Researcher: The target is a MarR family winged helix-turn-helix transcriptional regulator from Streptomyces, with this sequence: MHYSHPDTELVQQPAGYWTWAAAHAILGNIHAALATVGLTQPQWWVLNQLADPDGTRTRRELTSLLHGYQNPGDRPIGEAVDILLALGFATETDSGTLGLTPAGRRHFERAGKVMDQLREQRHAGIPDEQYVQTLKVLQRFTHNTGGHAWHH

The starting design is a 92-residue minibinder: GKFYTAESKLADEAILKHINEVERLLKSEGGNLSDEQIFRYLEKIAHYHFDYEKRGVEYSEEFKKRAREFLDMLIEKYPDIKEVLEEVKKLF

Modelled complex:
């Protein structure tokens, strides 16, 4: 690992630039990995929710829950649901309840392996303590600048 | 009331591009696609379908026949994902 600057110079580096660079690299990596299994990120979020036993089950509930995670230019959550239904990965009852099909659960598991491997690669050389510390720094930055981050 | 329009022709052509690419890859020497690669093309096809359905675009009957024949060929070649392929076929 080669860092851009010595520690004494890193303290002067702009956090906004490095945060932006990391976010773009991470998101690009996630989108590319999901594409190898024929998923977009919103479709992956919907699969995750439907696979979670305590997860949201209707279009309205999924849209409300997931909207806050979307980036500019992301396609609507309702479209992700429609595509998963058309692919036979999800079903919708007459009452509007969504669920996974057997094919959808297999695809969730297939994509999950890809995403787990990606997360392992991304965390290489990063102990859990450093990861938690980094997230706390980012959350403190968000607070000090008057920002708000969606989470559930 | 849907009618075949210039936008309908663009929709047919957009999906046909992906169909032709899959067929080309399957015909190449040693050509085969994994289930994951097939899912990638199916997602693109479904994506274009819903983009154009929102606009009231209708496919030509010639294109629908072409798309169904393509999916029937995939069902024969990839029986382990038959349920997915049959669902996509219903779009056409």
């Amino acid at each position: 690992m080669h860092y851009s600057h010595p520690d004494t110079e890193l303290v002067q580096q702009p956090a906004g630039y490095w945060t932006w660079a990391a976010a773009h690299a991470i998101l690009g990596n996630i989108h590319a990995a999901l594409a190898t299994v024929g998923l977009t990120q919103p479709q992956w979020w919907v699969l995750n929710q439907l696979a979670d036993p305590d997860g949201t089950r209707t279009r309205r509930e999924l849209t409300s829950l997931l909207h806050g995670y979307q980036n500019p230019g992301d396609r609507p959550i309702g479209e992700a649901v429609d595509i998963l239904l058309a692919l036979g990965f999800a079903t919708e009852t007459d009452s509007g309840t969504l669920g996974l099909t057997p094919a959808g659960r297999r695809h969730f598991e297939r994509a999950g392996k890809v995403m787990d491997q990606l997360r392992e690669q991304r965390h290489a050389g990063i102990p859990d303590e450093q990861y938690v510390q980094t997230l706390k720094v980012l959350q403190r930055f968000t607070h000090n600048t008057g920002g708000h981050a969606w989470h559930h | 009331g849907k009618f075949y329009t210039a936008e309908s022709k663009l929709a047919d052509e957009a999906i046909l591009k992906h169909i032709n690419e899959v067929e080309r890859l399957l015909k190449s020497e040693g050509g085969n696609l994994s289930d994951e690669q097939i899912f990638r093309y199916l997602e693109k096809i479904a994506h274009y379908h819903f983009d154009y359905e929102k606009r009231g675009v209708e496919y030509s009957e010639e294109f629908k026949k072409r798309a169904r024949e393509f999916l029937d060929m995939l069902i024969e070649k990839y029986p382990d994902i038959k349920e997915v392929l049959e669902e996509v076929k219903k779009l056409f």

How does it sit on the target?

Modeller: All structures and outcomes here, whether gains, losses or no change, are computed estimates rather than measurements. The binder uses its second and fourth helices. Along helix 2, F39 and F50 rest against the target, E43 hydrogen-bonds to target Q43, and E36, D51 and K54 form salt bridges with target R110, R75 and E79, respectively. Helix 4 lays V84, E87, V88 and L91 along target A86 to F89, where a helix runs into a loop.

Researcher: What does V84→N do?

Modeller: The binder's V84 leans on target F89. Swapping it brings a large predicted gain, and this becomes the best design so far. N84 hydrogen-bonds to the backbone of target L87, probably satisfying a polar group exposed at the helix end. Binder V88 also gains a backbone hydrogen bond with target A86, and binder A46 meets target I83, while F39 leaves target R110.

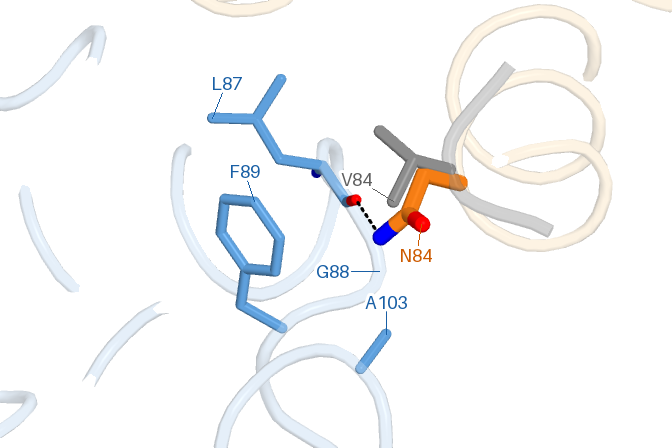
V84→N near target L87, G88, F89 and A103, with the old side chain gray, the new one orange and target residues blue. These views use one predicted model apiece and draw its polar contacts as dashes; some don't hold up in repeat predictions, and the text doesn't count them.

Researcher: With N84 in place, what about F39→L and F50→L?

Modeller: F39 lies against target F89 and H107, and F50 against target D82, I83 and A86. Predicted binding is greatly reduced, so both phenylalanines stay. L39 no longer reaches H107, L50 misses A86, and the backbone bond between binder V88 and target A86 goes. Leucine may be too small to replace these rings, though the two effects cannot be separated here.

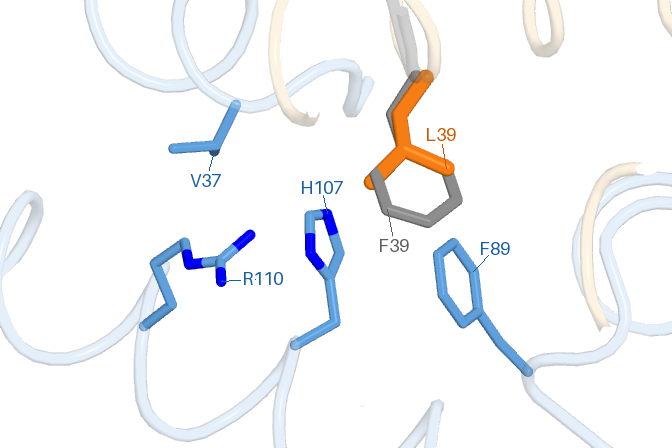
F39→L beside target V37, F89, H107 and R110.

Researcher: And E43→K?

Modeller: Besides bonding to target Q43, E43 touches target G38 and L87. Reversing its charge is expected to hurt badly, and the swap is dropped. The variant has no reliable placement on the target. Lysine cannot accept a hydrogen bond as glutamate does, and it may also be repelled by target R75.

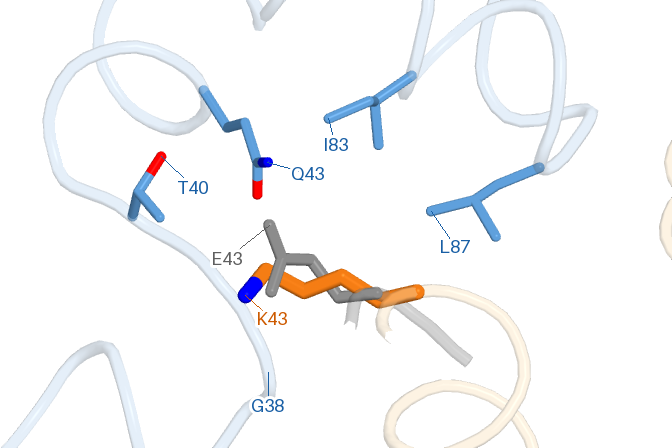
E43→K among target G38, T40, Q43, I83 and L87.

Researcher: How do E36→D and R40→G fare together?

Modeller: Both are on helix 2, where E36 contacts target V37 and pairs with R110, and R40 only grazes target A35 and G38. Predicted affinity rises, and both swaps are carried forward. The shorter D36 keeps the salt bridge and the V37 contact but stops packing against R110, while G40 just brushes G38. Removing a positive charge may suit a site bearing arginines, but neither swap can be credited alone.

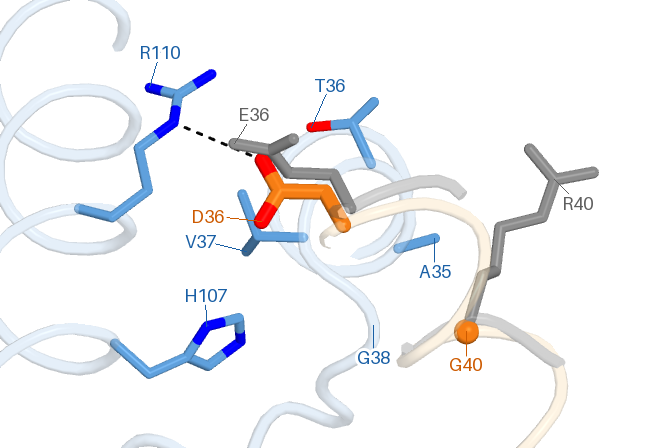
E36→D and R40→G with target A35, V37, G38 and R110.

Researcher: What happens with D51→T and E69→D?

Modeller: D51 forms a salt bridge with target R75, while E69, on helix 3, makes no lasting contact. The pair is predicted to be beneficial and joins the best design so far. T51 only skims target E79, and binder K54 loses its bridge to that residue, but binder E43 now pairs with R75. Taking an acid away from E79 could be the reason, though a contribution from D69 cannot be excluded.

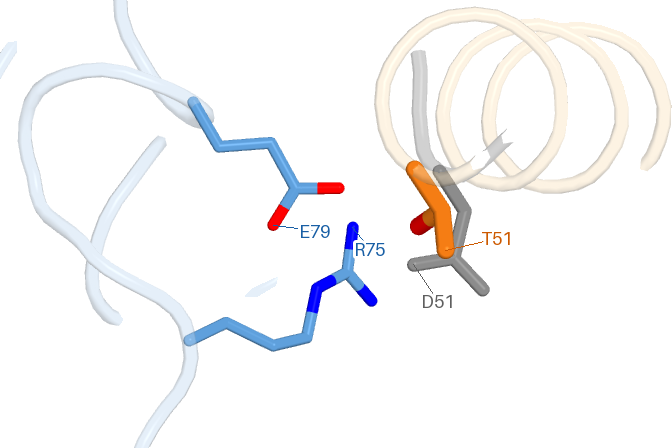
D51→T next to target R75 and E79.

Researcher: What about H47→E?

Modeller: H47, on helix 2, rests on target R75 and hydrogen-bonds to target E79. Predicted binding is essentially unchanged, so histidine stays. E47 makes a hydrogen bond with R75 involving the backbone and touches target I83, but binder E43 loses its bridge to R75. The rearranged contacts seem to cancel out.

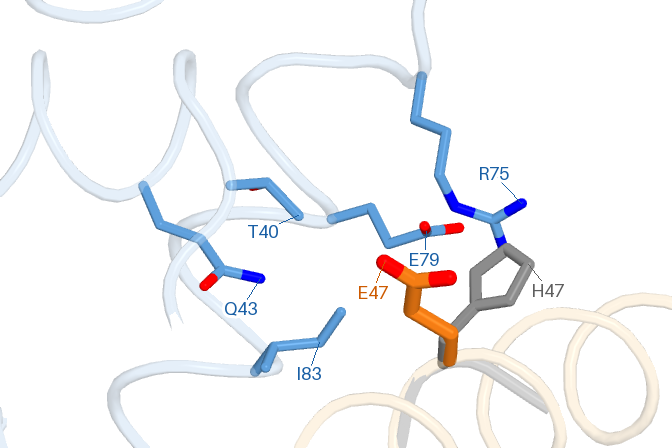
H47→E with target Q43, R75, E79 and I83.

Researcher: Suppose F39→S is combined with F50→Y.

Modeller: The original rings cover target F89 and H107 at one end of the site, and D82, I83 and A86 at the other. The result is a large predicted loss, and neither swap is kept. No dependable bound arrangement emerges. Serine probably leaves the first patch uncovered, but the tyrosine could share the blame.

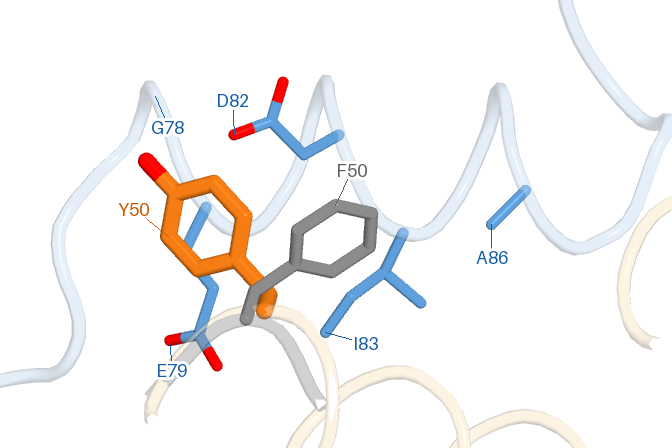
F50→Y, overlaid on the earlier design's pose, near target E79, D82, I83 and A86.

Researcher: And L42→Y with F50→V?

Modeller: L42, on helix 2, hardly reaches target L87, whereas F50 lies across the target helix at D82, I83 and A86. Predicted affinity falls sharply, and the variant is set aside. Its position on the target is uncertain. Valine may be too short to span that helix, or tyrosine too bulky at position 42.

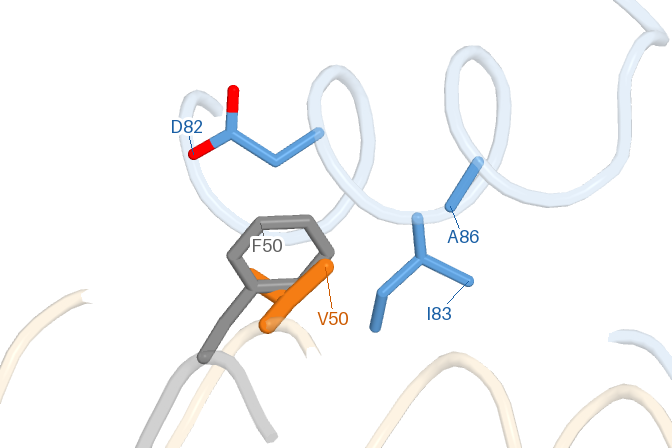
F50→V facing target D82, I83 and A86.

Researcher: What does F39→W do by itself?

Modeller: It replaces the ring that meets target F89 and H107. The swap is predicted to be deleterious, so F39 remains. Tryptophan touches the same residues, but binder E43 loses its bridge to target R75 and binder H47 its bond to target E79, while other contacts form. The larger ring may nudge helix 2 out of position.

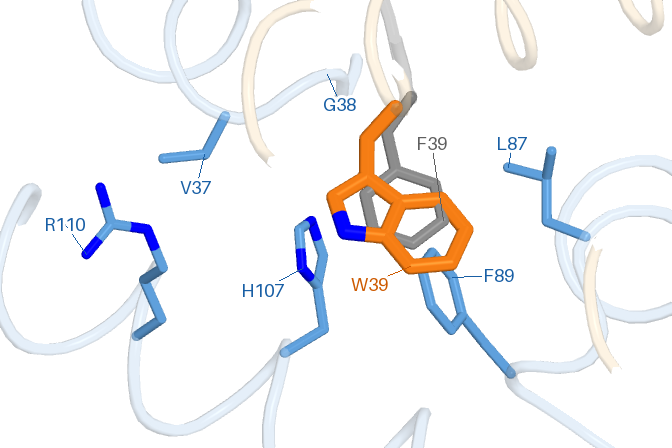
F39→W amid target V37, L87, F89, H107 and R110.

Researcher: How about A46→L together with L85→F?

Modeller: A46, on helix 2, sits against target I83, and L85, on helix 4, has no persistent target contact. Together the swaps are expected to hurt considerably and are not retained. L46 touches target A86 and L87 as well as I83, F85 still has no stable contact, and binder L91 comes off A86. Leucine might wedge the surfaces apart, or phenylalanine might disturb the binder's own packing.

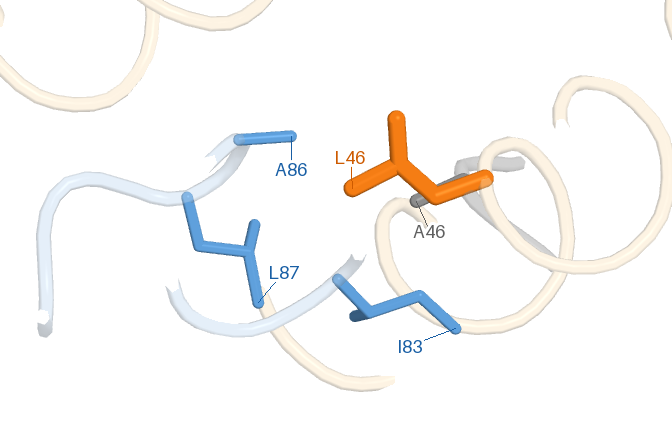
A46→L opposite target I83, A86 and L87.

Researcher: What about F50→Y alone?

Modeller: F50 covers target D82, I83 and A86. Adding the hydroxyl reduces predicted binding, so phenylalanine stays. Y50 keeps those partners, although binder E43 loses its bridge to target R75. The local contacts do not explain the loss; perhaps the hydroxyl is partly buried without a partner.

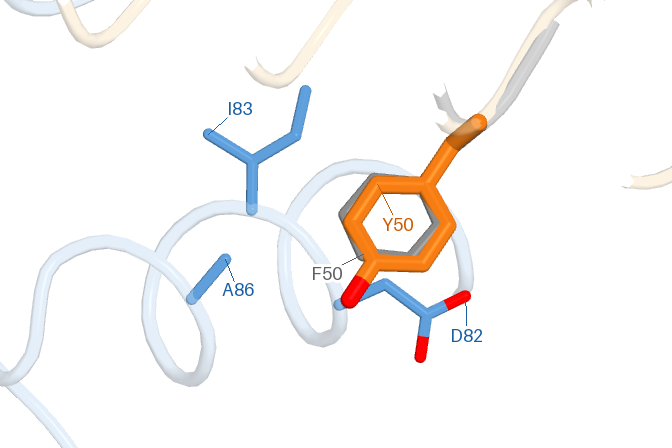
F50→Y against target D82, I83 and A86.

Researcher: And N84→L, on helix 4?

Modeller: N84 hydrogen-bonds to the backbone of target L87. Leucine gives a large predicted loss and is not adopted. The binder finds no well-defined position. Leucine is similar in size but has no amide, which suggests that the hydrogen bond is what matters, in line with the comparison to valine.

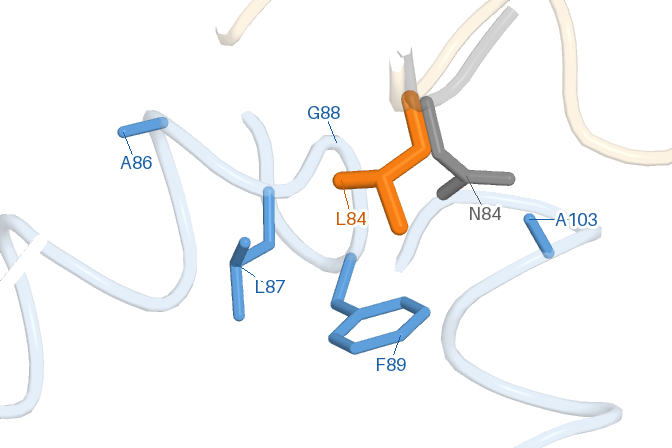
N84→L, overlaid on the earlier design's pose, beside target L87, G88 and F89.

Researcher: What comes of A46→M with N84→G?

Modeller: A46 touches target I83, and N84 bonds to the main chain of target L87. Predicted affinity falls steeply, leaving the best design so far as it was. The modelled complex is too uncertain to read contacts from. Glycine removes the amide and methionine may crowd I83, so either could be responsible.

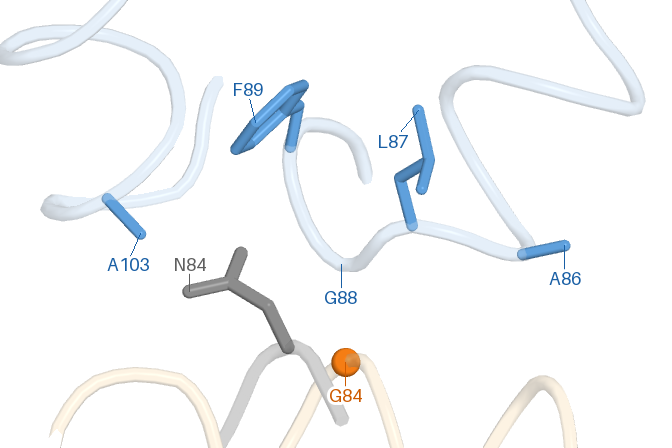
N84→G near target A86, L87, G88 and F89.

Researcher: What is the effect of E87→Q?

Modeller: The binder's E87, on helix 4, rests on target G88. The swap is predicted to be neutral and is not carried forward. Q87 keeps that contact and adds target A86, so the negative charge appears to matter little here.

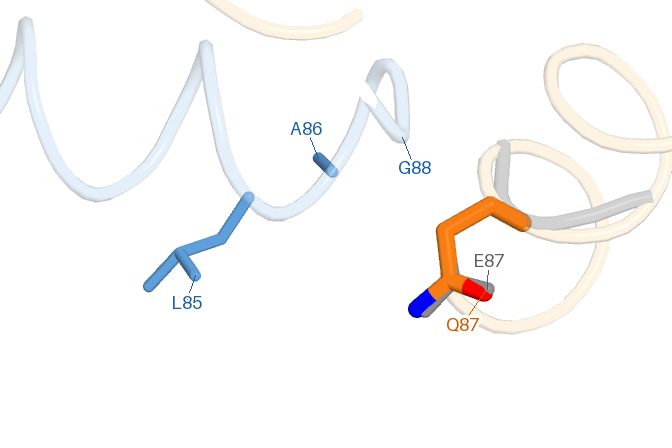
E87→Q alongside target L85, A86 and G88.

Researcher: And E43→F plus N84→F?

Modeller: E43 engages target Q43 and R75, and N84 the backbone of target L87. This combination is predicted to be strongly deleterious, and both polar residues stay. No convincing complex forms. A phenyl ring cannot reproduce the polar bonds at either position, which is a likely cause, though each swap's share is unknown.

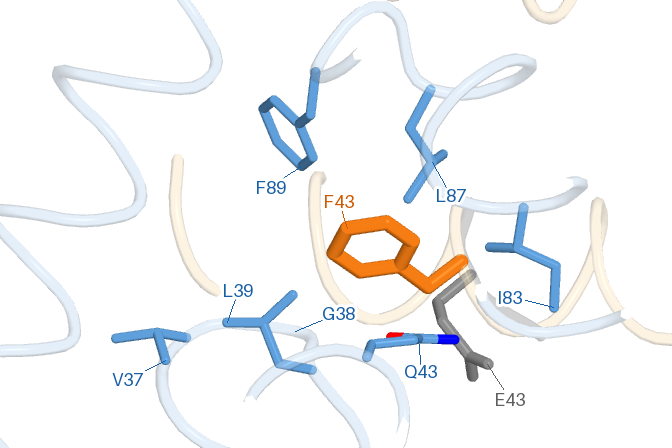
E43→F, overlaid on the earlier design's pose, among target G38, Q43, I83 and L87.

Researcher: How does V88→N fare?

Modeller: V88, on helix 4, packs against target L87 and shares a backbone hydrogen bond with target A86. Predicted binding is reduced, so valine is kept. N88 preserves the backbone bond but gives up the packing, suggesting that L87 needs a nonpolar neighbour here.

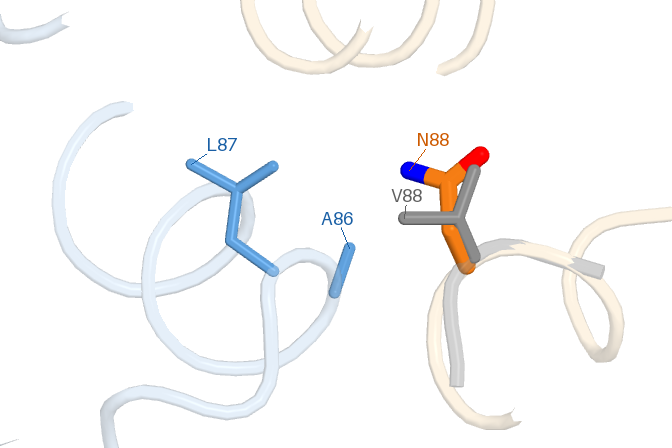
V88→N by target A86 and L87.

Researcher: What about F39→Q?

Modeller: F39 contacts the rings of target F89 and H107. Glutamine is expected to hurt severely and is not taken up. The variant cannot be placed with confidence. Since this swap comes alone, it points to a need for an aromatic or hydrophobic face, which would also explain why tryptophan costs less.

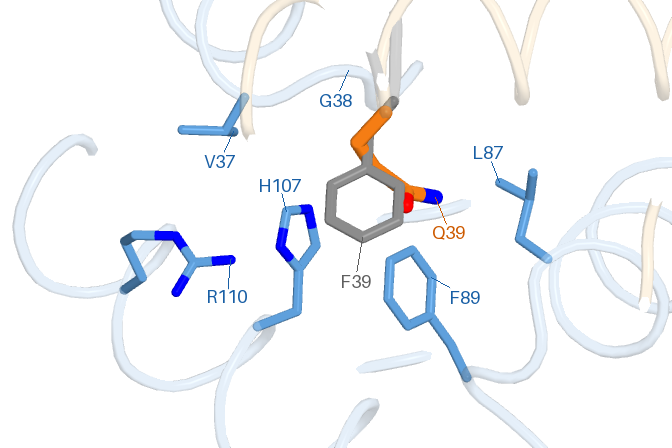
F39→Q, overlaid on the earlier design's pose, with target V37, F89, H107 and R110.

Researcher: And D36→L with E43→Y?

Modeller: D36 touches target V37 and pairs with R110, while E43 bonds to target Q43 and R75. There is a large predicted loss, so both acids remain. The binding geometry is unresolved. Losing the partners of both arginines is a plausible reason, but neither swap is isolated.

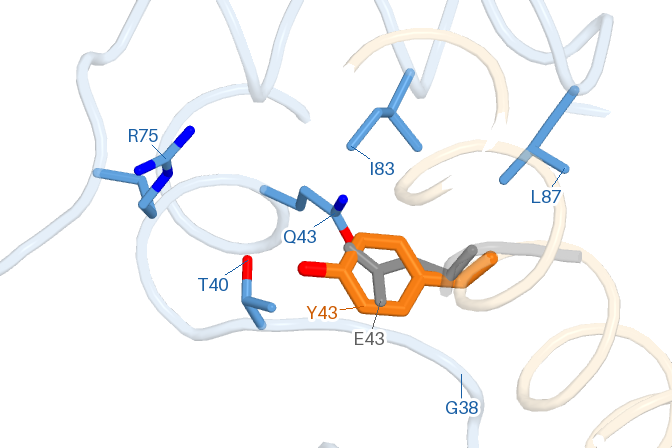
E43→Y near target G38, Q43, R75 and L87.

Researcher: Which design is best overall?

Modeller: The one carrying V84→N, E36→D, R40→G, D51→T and E69→D, whose predicted binding is greatly improved over the start, with a confidently modelled interface. Its sequence is: GKFYTAESKLADEAILKHINEVERLLKSEGGNLSDDQIFGYLEKIAHYHFTYEKRGVEYSEEFKKRARDFLDMLIEKYPDIKENLEEVKKLF

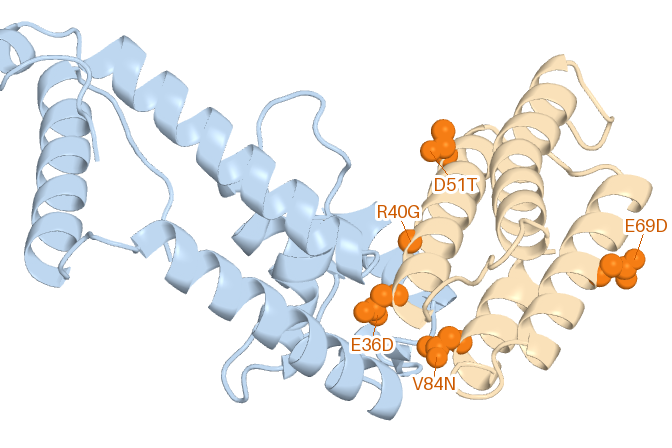
The whole final complex, with the target pale blue, the binder pale orange and side chains that differ from the start as orange spheres.

Researcher: What does this target want from a binder?

Modeller: On helix 2, the predictions favor phenylalanine at 39, against target F89 and H107, and at 50, across target D82, I83 and A86. Even tryptophan at 39 or tyrosine at 50 is expected to hurt. The favored design also has an acid at 36 for target R110 and glutamate at 43 for target Q43 and R75. On helix 4, the predictions favor asparagine at 84 to bond with the backbone of target L87, and a nonpolar valine at 88 to pack against that residue.

They argue against a positive charge at 43, polar replacements at 39 or 88, and hydrophobic ones at 84. A small residue at 46 and an uncharged one at 51 also look preferable, though that evidence comes only from paired swaps. There is more freedom at 47 and 87, where glutamate and glutamine, respectively, leave predicted binding about the same.